# Fitting a helical minibinder to an anti-sigma factor antagonist

A loop glycine was the landmark of this site on a bacterial anti-sigma factor antagonist. Having no side chain, it left the backbone accessible beside a hydrophobic patch, which was bordered by arginine and lysines.

Target sequence: MEIKKIDKKKFIIVKVSGRLDASTAPLYEEKCRSFIVEGHNKMIIDLNDLEYISSAGLRSILSIGKKIKSNNGKYLFCNLQPMVSDVFKISGFNAIFPVFNTLEDAIEEI

Starting binder, 82 residues: MSSSDEEEAARFKRRYPKLLKAAFDNPDDESIRRFREAIREFREFVRRSRGSDRREAEYALGIYEAIFEVLEEMRRKEDRNR

Predicted structure:
């Protein structure tokens, strides 16, 4: 799993690639928490290159979502591949996190 | 899958996102209790399921339980930090 941050001054784009599962979920949490410590509470999570997510991955997303919510930030998702999109729907995450088809749409709303 | 099972699954699918949103927005005792109760009802549905329907329901149940663990931990840590 790779995580790439793109700093846009008023928000960041976090690109997550590969697999978000039990072995990689701790890295997702560690990286996103470090971004929050740096002062970034508005994040677009770009999942264009994320091919797989497990229940442990969903837990890590929710844990970061809790922290961003407590800081009155924004936590948006975009570019979900079909399998990941299906998992988001099962999890109910579409009801608590904004999900966009494209990065451009997410940028317009952050 | 029978038409009764389809109706039960559809009702749960409509109810679950609302329960999750309530607990995520405000993880108080009531919202956590309602989420736990829904998971308990779904687990019973899983026990009645057979074949590929059961495997699919077991997969979803694993996700719901993992999410509940985070919500419950949020509630418990808040109590300890007072």

All structures and outcomes here were computed, with no affinity measurements behind them.

On binder helix 1, Y16 and L20 covered that glycine, target G92, while F24 sat among target L62, G65, K66, K69, I96 and F97. On binder helix 3, I63, I67 and V70 lay across the patch around target L58 and L62, and E69 formed a salt bridge with target R59.

Each mutant was built on the best design so far, called the reference. Residues belong to the binder unless marked as the target's.

## The loop and the face of helix 3

L20I/Y59F/I63N/Y64I was predicted to be worse than the starting reference. I20 kept leucine's contacts and F59 added target V87, but N63 lost target I90 and S91, and I64 only grazed target I90. Thinner hydrophobic cover there was a plausible cost.

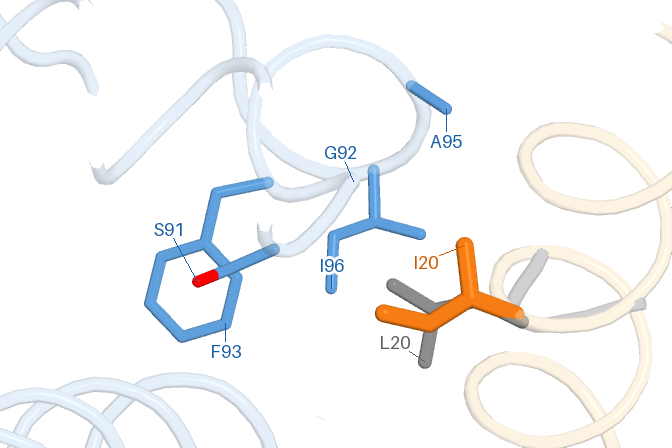
L20I beside target S91, G92, F93 and I96, with the old side chain gray, the new one orange and target residues blue. The close-ups each come from a single predicted structure, whose polar contacts are dashed; only those that persist from model to model count as bonds in the text.

The P17K/E69H/L71M mutant was modelled to bind less tightly than the reference. K17 reached target G92 as Y16 left it, M71 settled against target L62, and D25 gained a salt bridge to target K69. However, H69 lost the bridge to target R59, suggesting that the missing negative charge outweighed these gains.

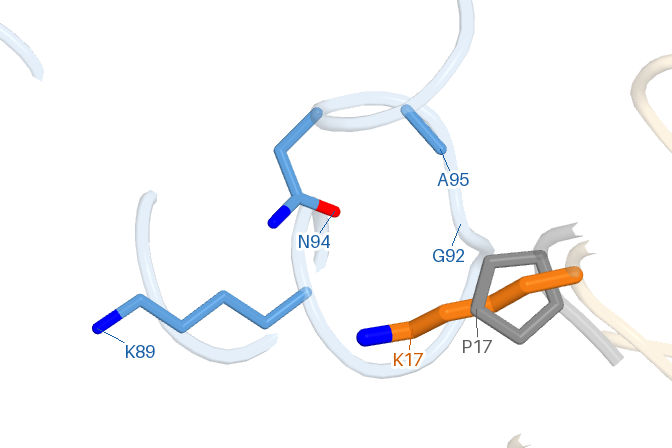
P17K near target K89, G92, N94 and A95.

Set against the reference, A10R/P17D/D25N/I67V was about equal in predicted binding and was not kept. The shorter V67 drew back from target L62, S91 and F93, N25 lost the backbone hydrogen bond to target K69, and R10 stayed off the interface. New contacts may have compensated: D17 met target A95, and K13 hydrogen-bonded to the backbone of target K89.

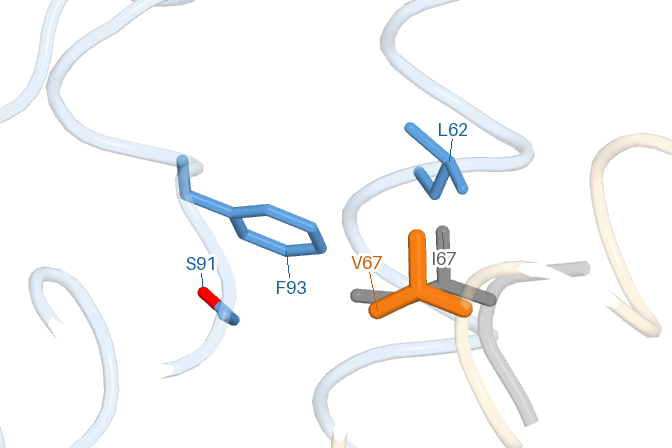
I67V with target L62, S91 and F93.

Y64R/A66T/L71N came out better in the prediction and became the reference. Where tyrosine had rested against target I90, R64 hydrogen-bonded to that residue's backbone. T66 kept alanine's contacts with target S55 and R59, and N71 traded a glancing contact with target L62 for a hydrogen bond to target K66. Polar partners seemed to suit the edges of the patch, though no change was tested alone.

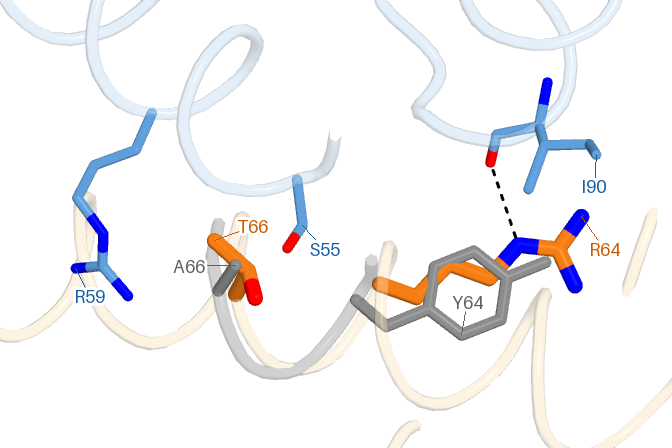
A66T and Y64R with target S55, R59 and I90.

## The hydrophobic patch around target L62 and I96

L20S/K21F/F24E/A60I was expected to bind far less tightly than the reference. No reliable complex emerged, so its contacts could not be read. L20 and F24 had both covered target I96, and a small hydroxyl group and a carboxylate were probably poor substitutes on that greasy surface.

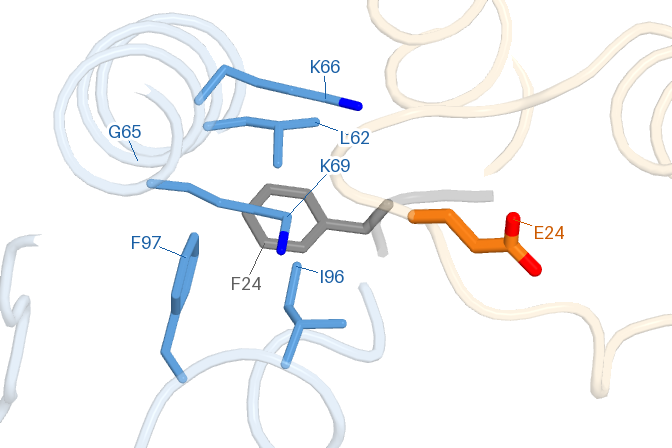
F24E, laid onto the earlier design's pose, among target L62, K66, K69, I96 and F97.

Compared with the reference, P17N/L20H/A60V/V70A had indistinguishable predicted binding and was set aside. H20 hydrogen-bonded to the backbone of target S91 and touched target F93 and I96, V60 leaned on target I90, and N17 merely skimmed the surface. Meanwhile, the smaller A70 and the unchanged I67 lost target L62, so gains and losses may have cancelled.

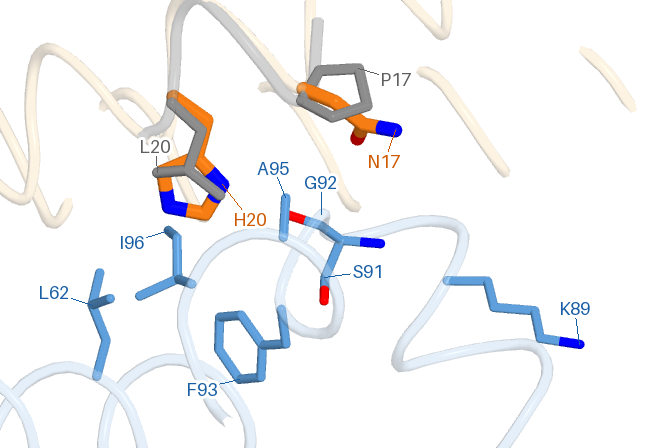
L20H and P17N near target S91, G92, F93, A95 and I96.

For P17F/L20T/T66N/V70D, the prediction was far worse than for the reference. F17 met target G92, but T20 and Y16 both lost it, and N66 only brushed target R59. D70 held neither of valine's partners, target R59 and L62. Even with arginine nearby, this spot apparently suited a nonpolar side chain better than a short acid.

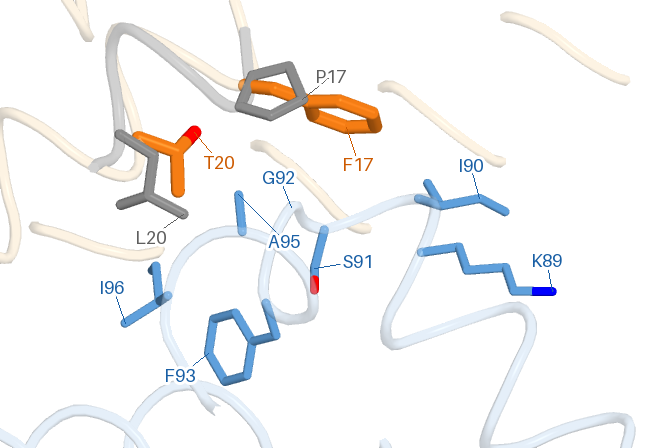
L20T and P17F along target S91, G92, A95 and I96.

The L20R/R64S/I67F mutant was computed to bind much more weakly than the reference, and it could not be placed with confidence. Plausible causes included a charge where L20 had covered target G92 and I96, a serine too short to reach the backbone of target I90, and a ring crowding the space beside target L62 and F93.

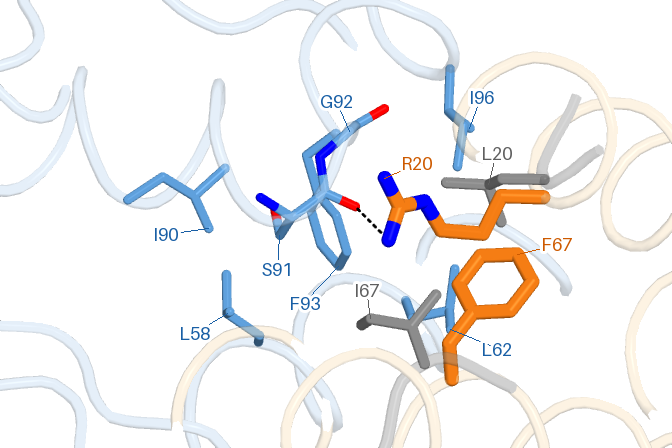
I67F and L20R with target L58, L62, S91, F93 and I96.

Against the reference, A23L/F24M/A60H/E69M showed far inferior predicted binding. M24 retained only target L62 and I96 from the ring's broad footprint, and M69 gave up the salt bridge to target R59. H60 touched target I90, while L23 found no lasting partner. Either methionine could have explained the drop, since one lacked the flat aromatic surface and the other the charge.

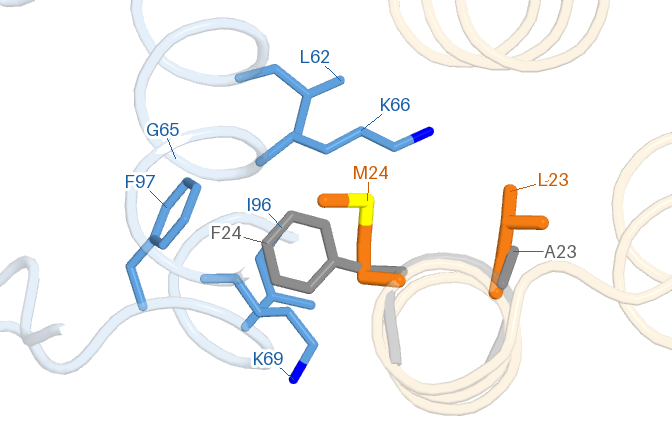
F24M and A23L beside target L62, G65, K66, I96 and F97.

## Helix 1, from target S91 to target K69

Y16V/A60G/R64L/N71D was predicted to be far worse than the reference and yielded no dependable pose. Valine and leucine side chains could not replace the hydrogen bonds from Y16 and R64 to the backbone of target S91 and I90. Glycine may also have loosened helix 3.

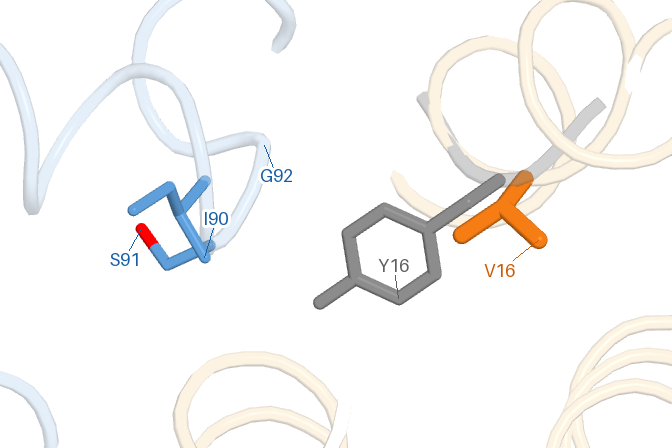
Y16V beside target I90, S91 and G92.

Y16I/F24M/V70F was modelled to hold the target far less tightly than the reference did. Its placement was too uncertain to assign contacts. Helix 1 had lost the rings that met target S91 and F97, and the bulky F70 may have fitted poorly where valine had lain against target R59 and L62.

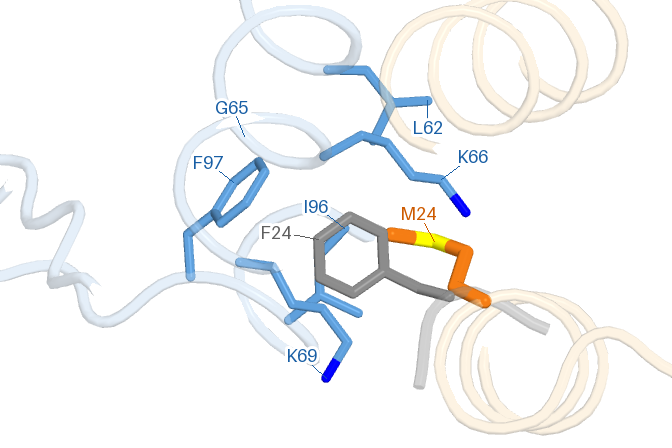
F24M, superimposed on the earlier design's pose, with target L62, K66, I96 and F97.

Next to the reference, Y16F/A23L/F24V/D25E was far inferior in computed binding. F16, L23 and E25 made no stable contact, and V24 reached only target I96. Helix 3 also lost some contact with target L58, R59 and L62. The disengaged F16 hinted that tyrosine's hydroxyl helped seat the ring, though shrinking F24 could equally have shifted the helix.

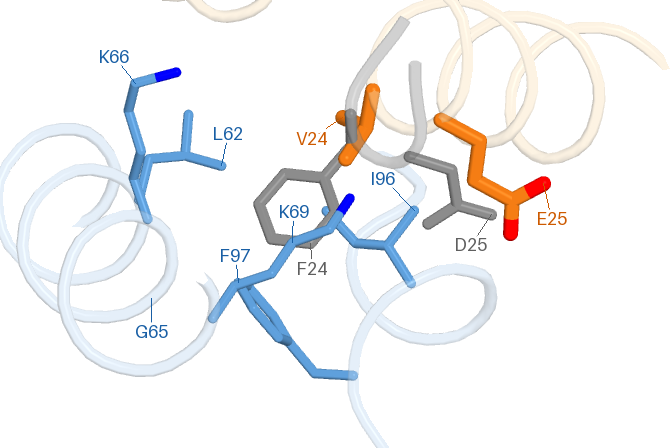
F24V and D25E near target L62, K69, I96 and F97.

The predicted outcome for F24Y/D25E/I63K was worse than for the reference. Y24 kept most of phenylalanine's contacts and hydrogen-bonded to the backbone of target G65 and K66, while E25 engaged target K69. K63 lost target S91 but hydrogen-bonded to target S55. These contacts did not explain the decline, though stripping water from the new polar groups may have cost more than the bonds repaid.

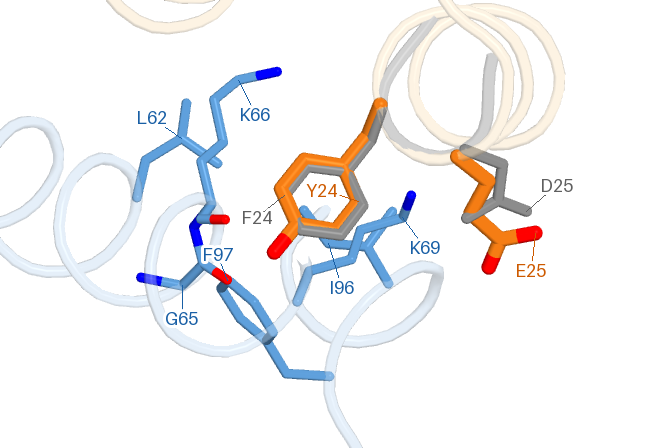
F24Y and D25E with target G65, K66, K69 and F97.

Y16H/L20I/F24L/R64N was expected to bind much less tightly than the reference, and no trustworthy arrangement was found. The changes looked mild, but H16 and N64 had less reach toward the backbone of target S91 and I90, and L24 offered less surface than a ring. Size and shape probably mattered as well as chemical class.

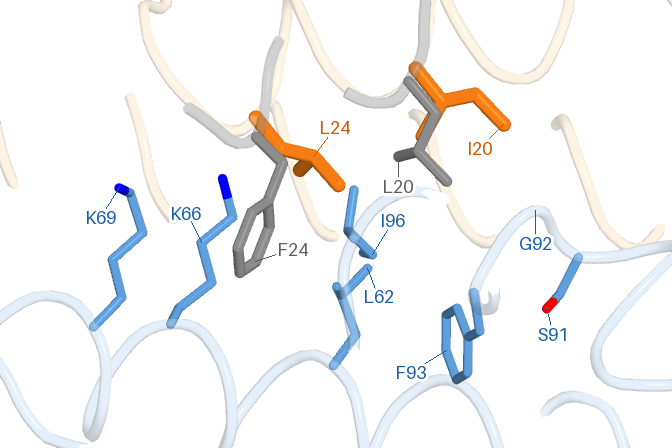
F24L and L20I, laid onto the earlier design's pose, with target L62, K66, G92 and I96.

Set beside the reference, Y16W/P17A/L20I/V70A had inferior predicted binding. W16 still hydrogen-bonded to the backbone of target S91 but lost tyrosine's packing. I20 added target F93, and A17 remained peripheral. On helix 3, A70 and I67 lost target L62, and the bridge from E69 to target R59 broke. V70A had also appeared in a neutral mutant, so it could not simply take the blame.

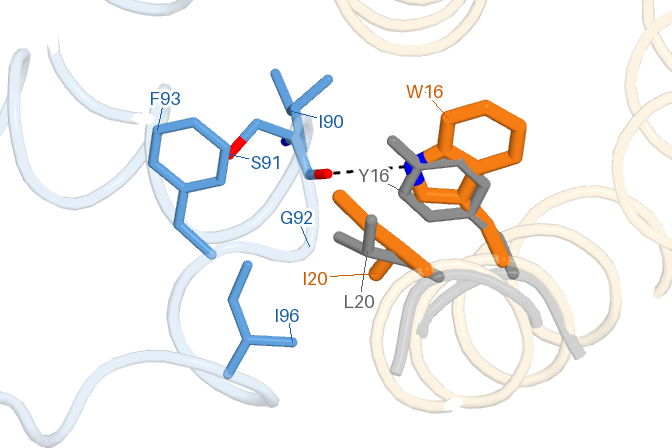
L20I and Y16W with target S91, G92, F93 and I96.

## Helix 3 and the basic rim

D53A/I67V/M74F/K77E was predicted to be better than the reference and replaced it. Methionine had touched only target K66, whereas F74 spread across target L62, S63 and K66. V67 kept target L62 and S91 but lost target F93, and neither A53 nor E77 held a contact. The ring's wider coverage was a reasonable explanation, although no mutant isolated it.

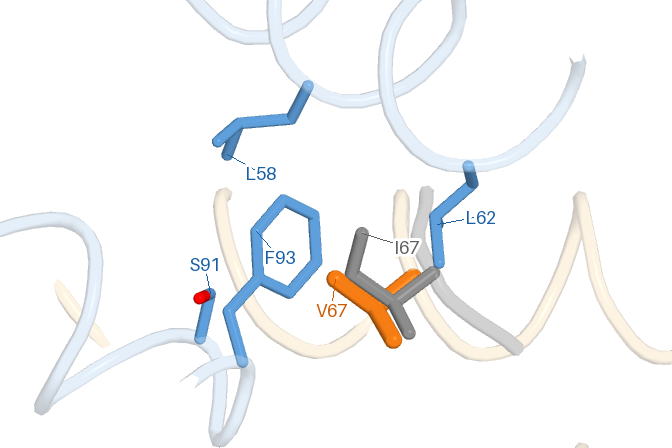
I67V beside target L58, L62, S91 and F93.

Y16T/K21L/E69W/V70Q was computed to bind far less tightly than this reference, with no convincing complex to inspect. W69 removed the acidic partner of target R59, and Q70 put an amide where valine had covered target L62. On helix 1, T16 lacked tyrosine's reach, and L21 replaced a lysine that had lain against target I96.

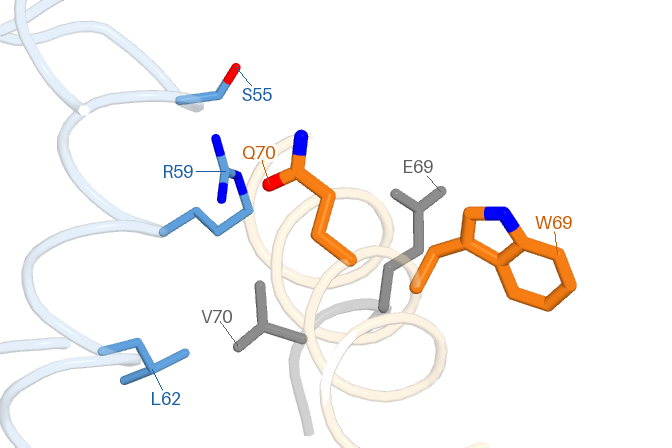
V70Q and E69W with target S55, R59 and L62.

Compared with the reference, L20K/Y59L/E73L/E78N was far inferior in predicted binding, and its pose was unresolved. K20 brought charge to the position facing target G92 and I96, L59 removed a ring from beside target I90, and N78 could not keep glutamate's salt bridge to target K66. These were likelier causes than the change to E73, which had held no contact.

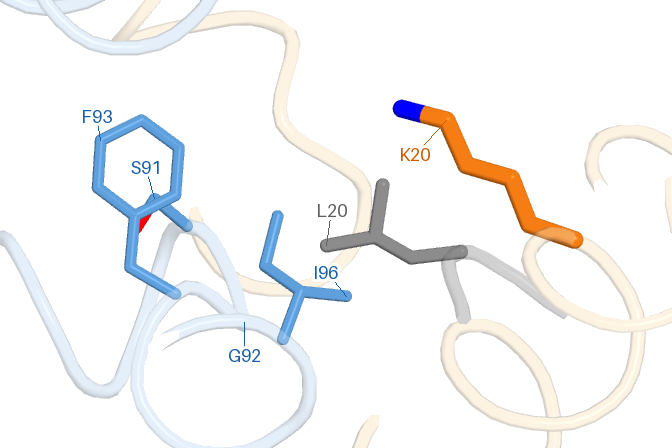
L20K, overlaid on the earlier design's pose, near target S91, G92, F93 and I96.

## The whole interface

The best design combined Y64R/A66T/L71N with D53A/I67V/M74F/K77E. It was predicted to bind better than the start, and its interface was modelled with confidence.

Final binder: MSSSDEEEAARFKRRYPKLLKAAFDNPDDESIRRFREAIREFREFVRRSRGSARREAEYALGIRETVFEVNEEFRREEDRNR

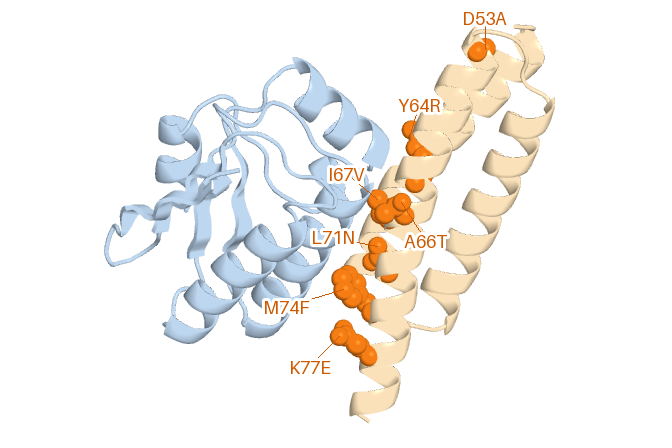
The final complex, with the target pale blue, the binder pale orange and side chains that differ from the start as orange spheres.

Because changes always came in groups, the preferences at single positions remained inferences. On helix 1, the predictions favored tyrosine at 16, which both covered target G92 and hydrogen-bonded to the backbone of target S91. They favored leucine at 20 over target G92 and I96, with histidine tolerated in one combination. Phenylalanine at 24 spanned the surface from target L62 to target F97, and every mutant that replaced Y16 or F24 fared worse.

On helix 3, the predictions favored nonpolar side chains along the patch: I63, V67 and V70, extended by the F74 ring. Around these, Y59 and R64 engaged target I90, and the compact T66 met target S55 and R59. The acids D25, E69 and E78 paired with target K69, R59 and K66, respectively.

The predictions disfavored combinations that shrank the helix 1 aromatics, put charge at binder positions 20, 24, 63 or 70, or removed the acid facing target R59. Extra hydrogen bonds did not guarantee better predicted binding, and looked most useful at the rim, with the hydrophobic center left covered.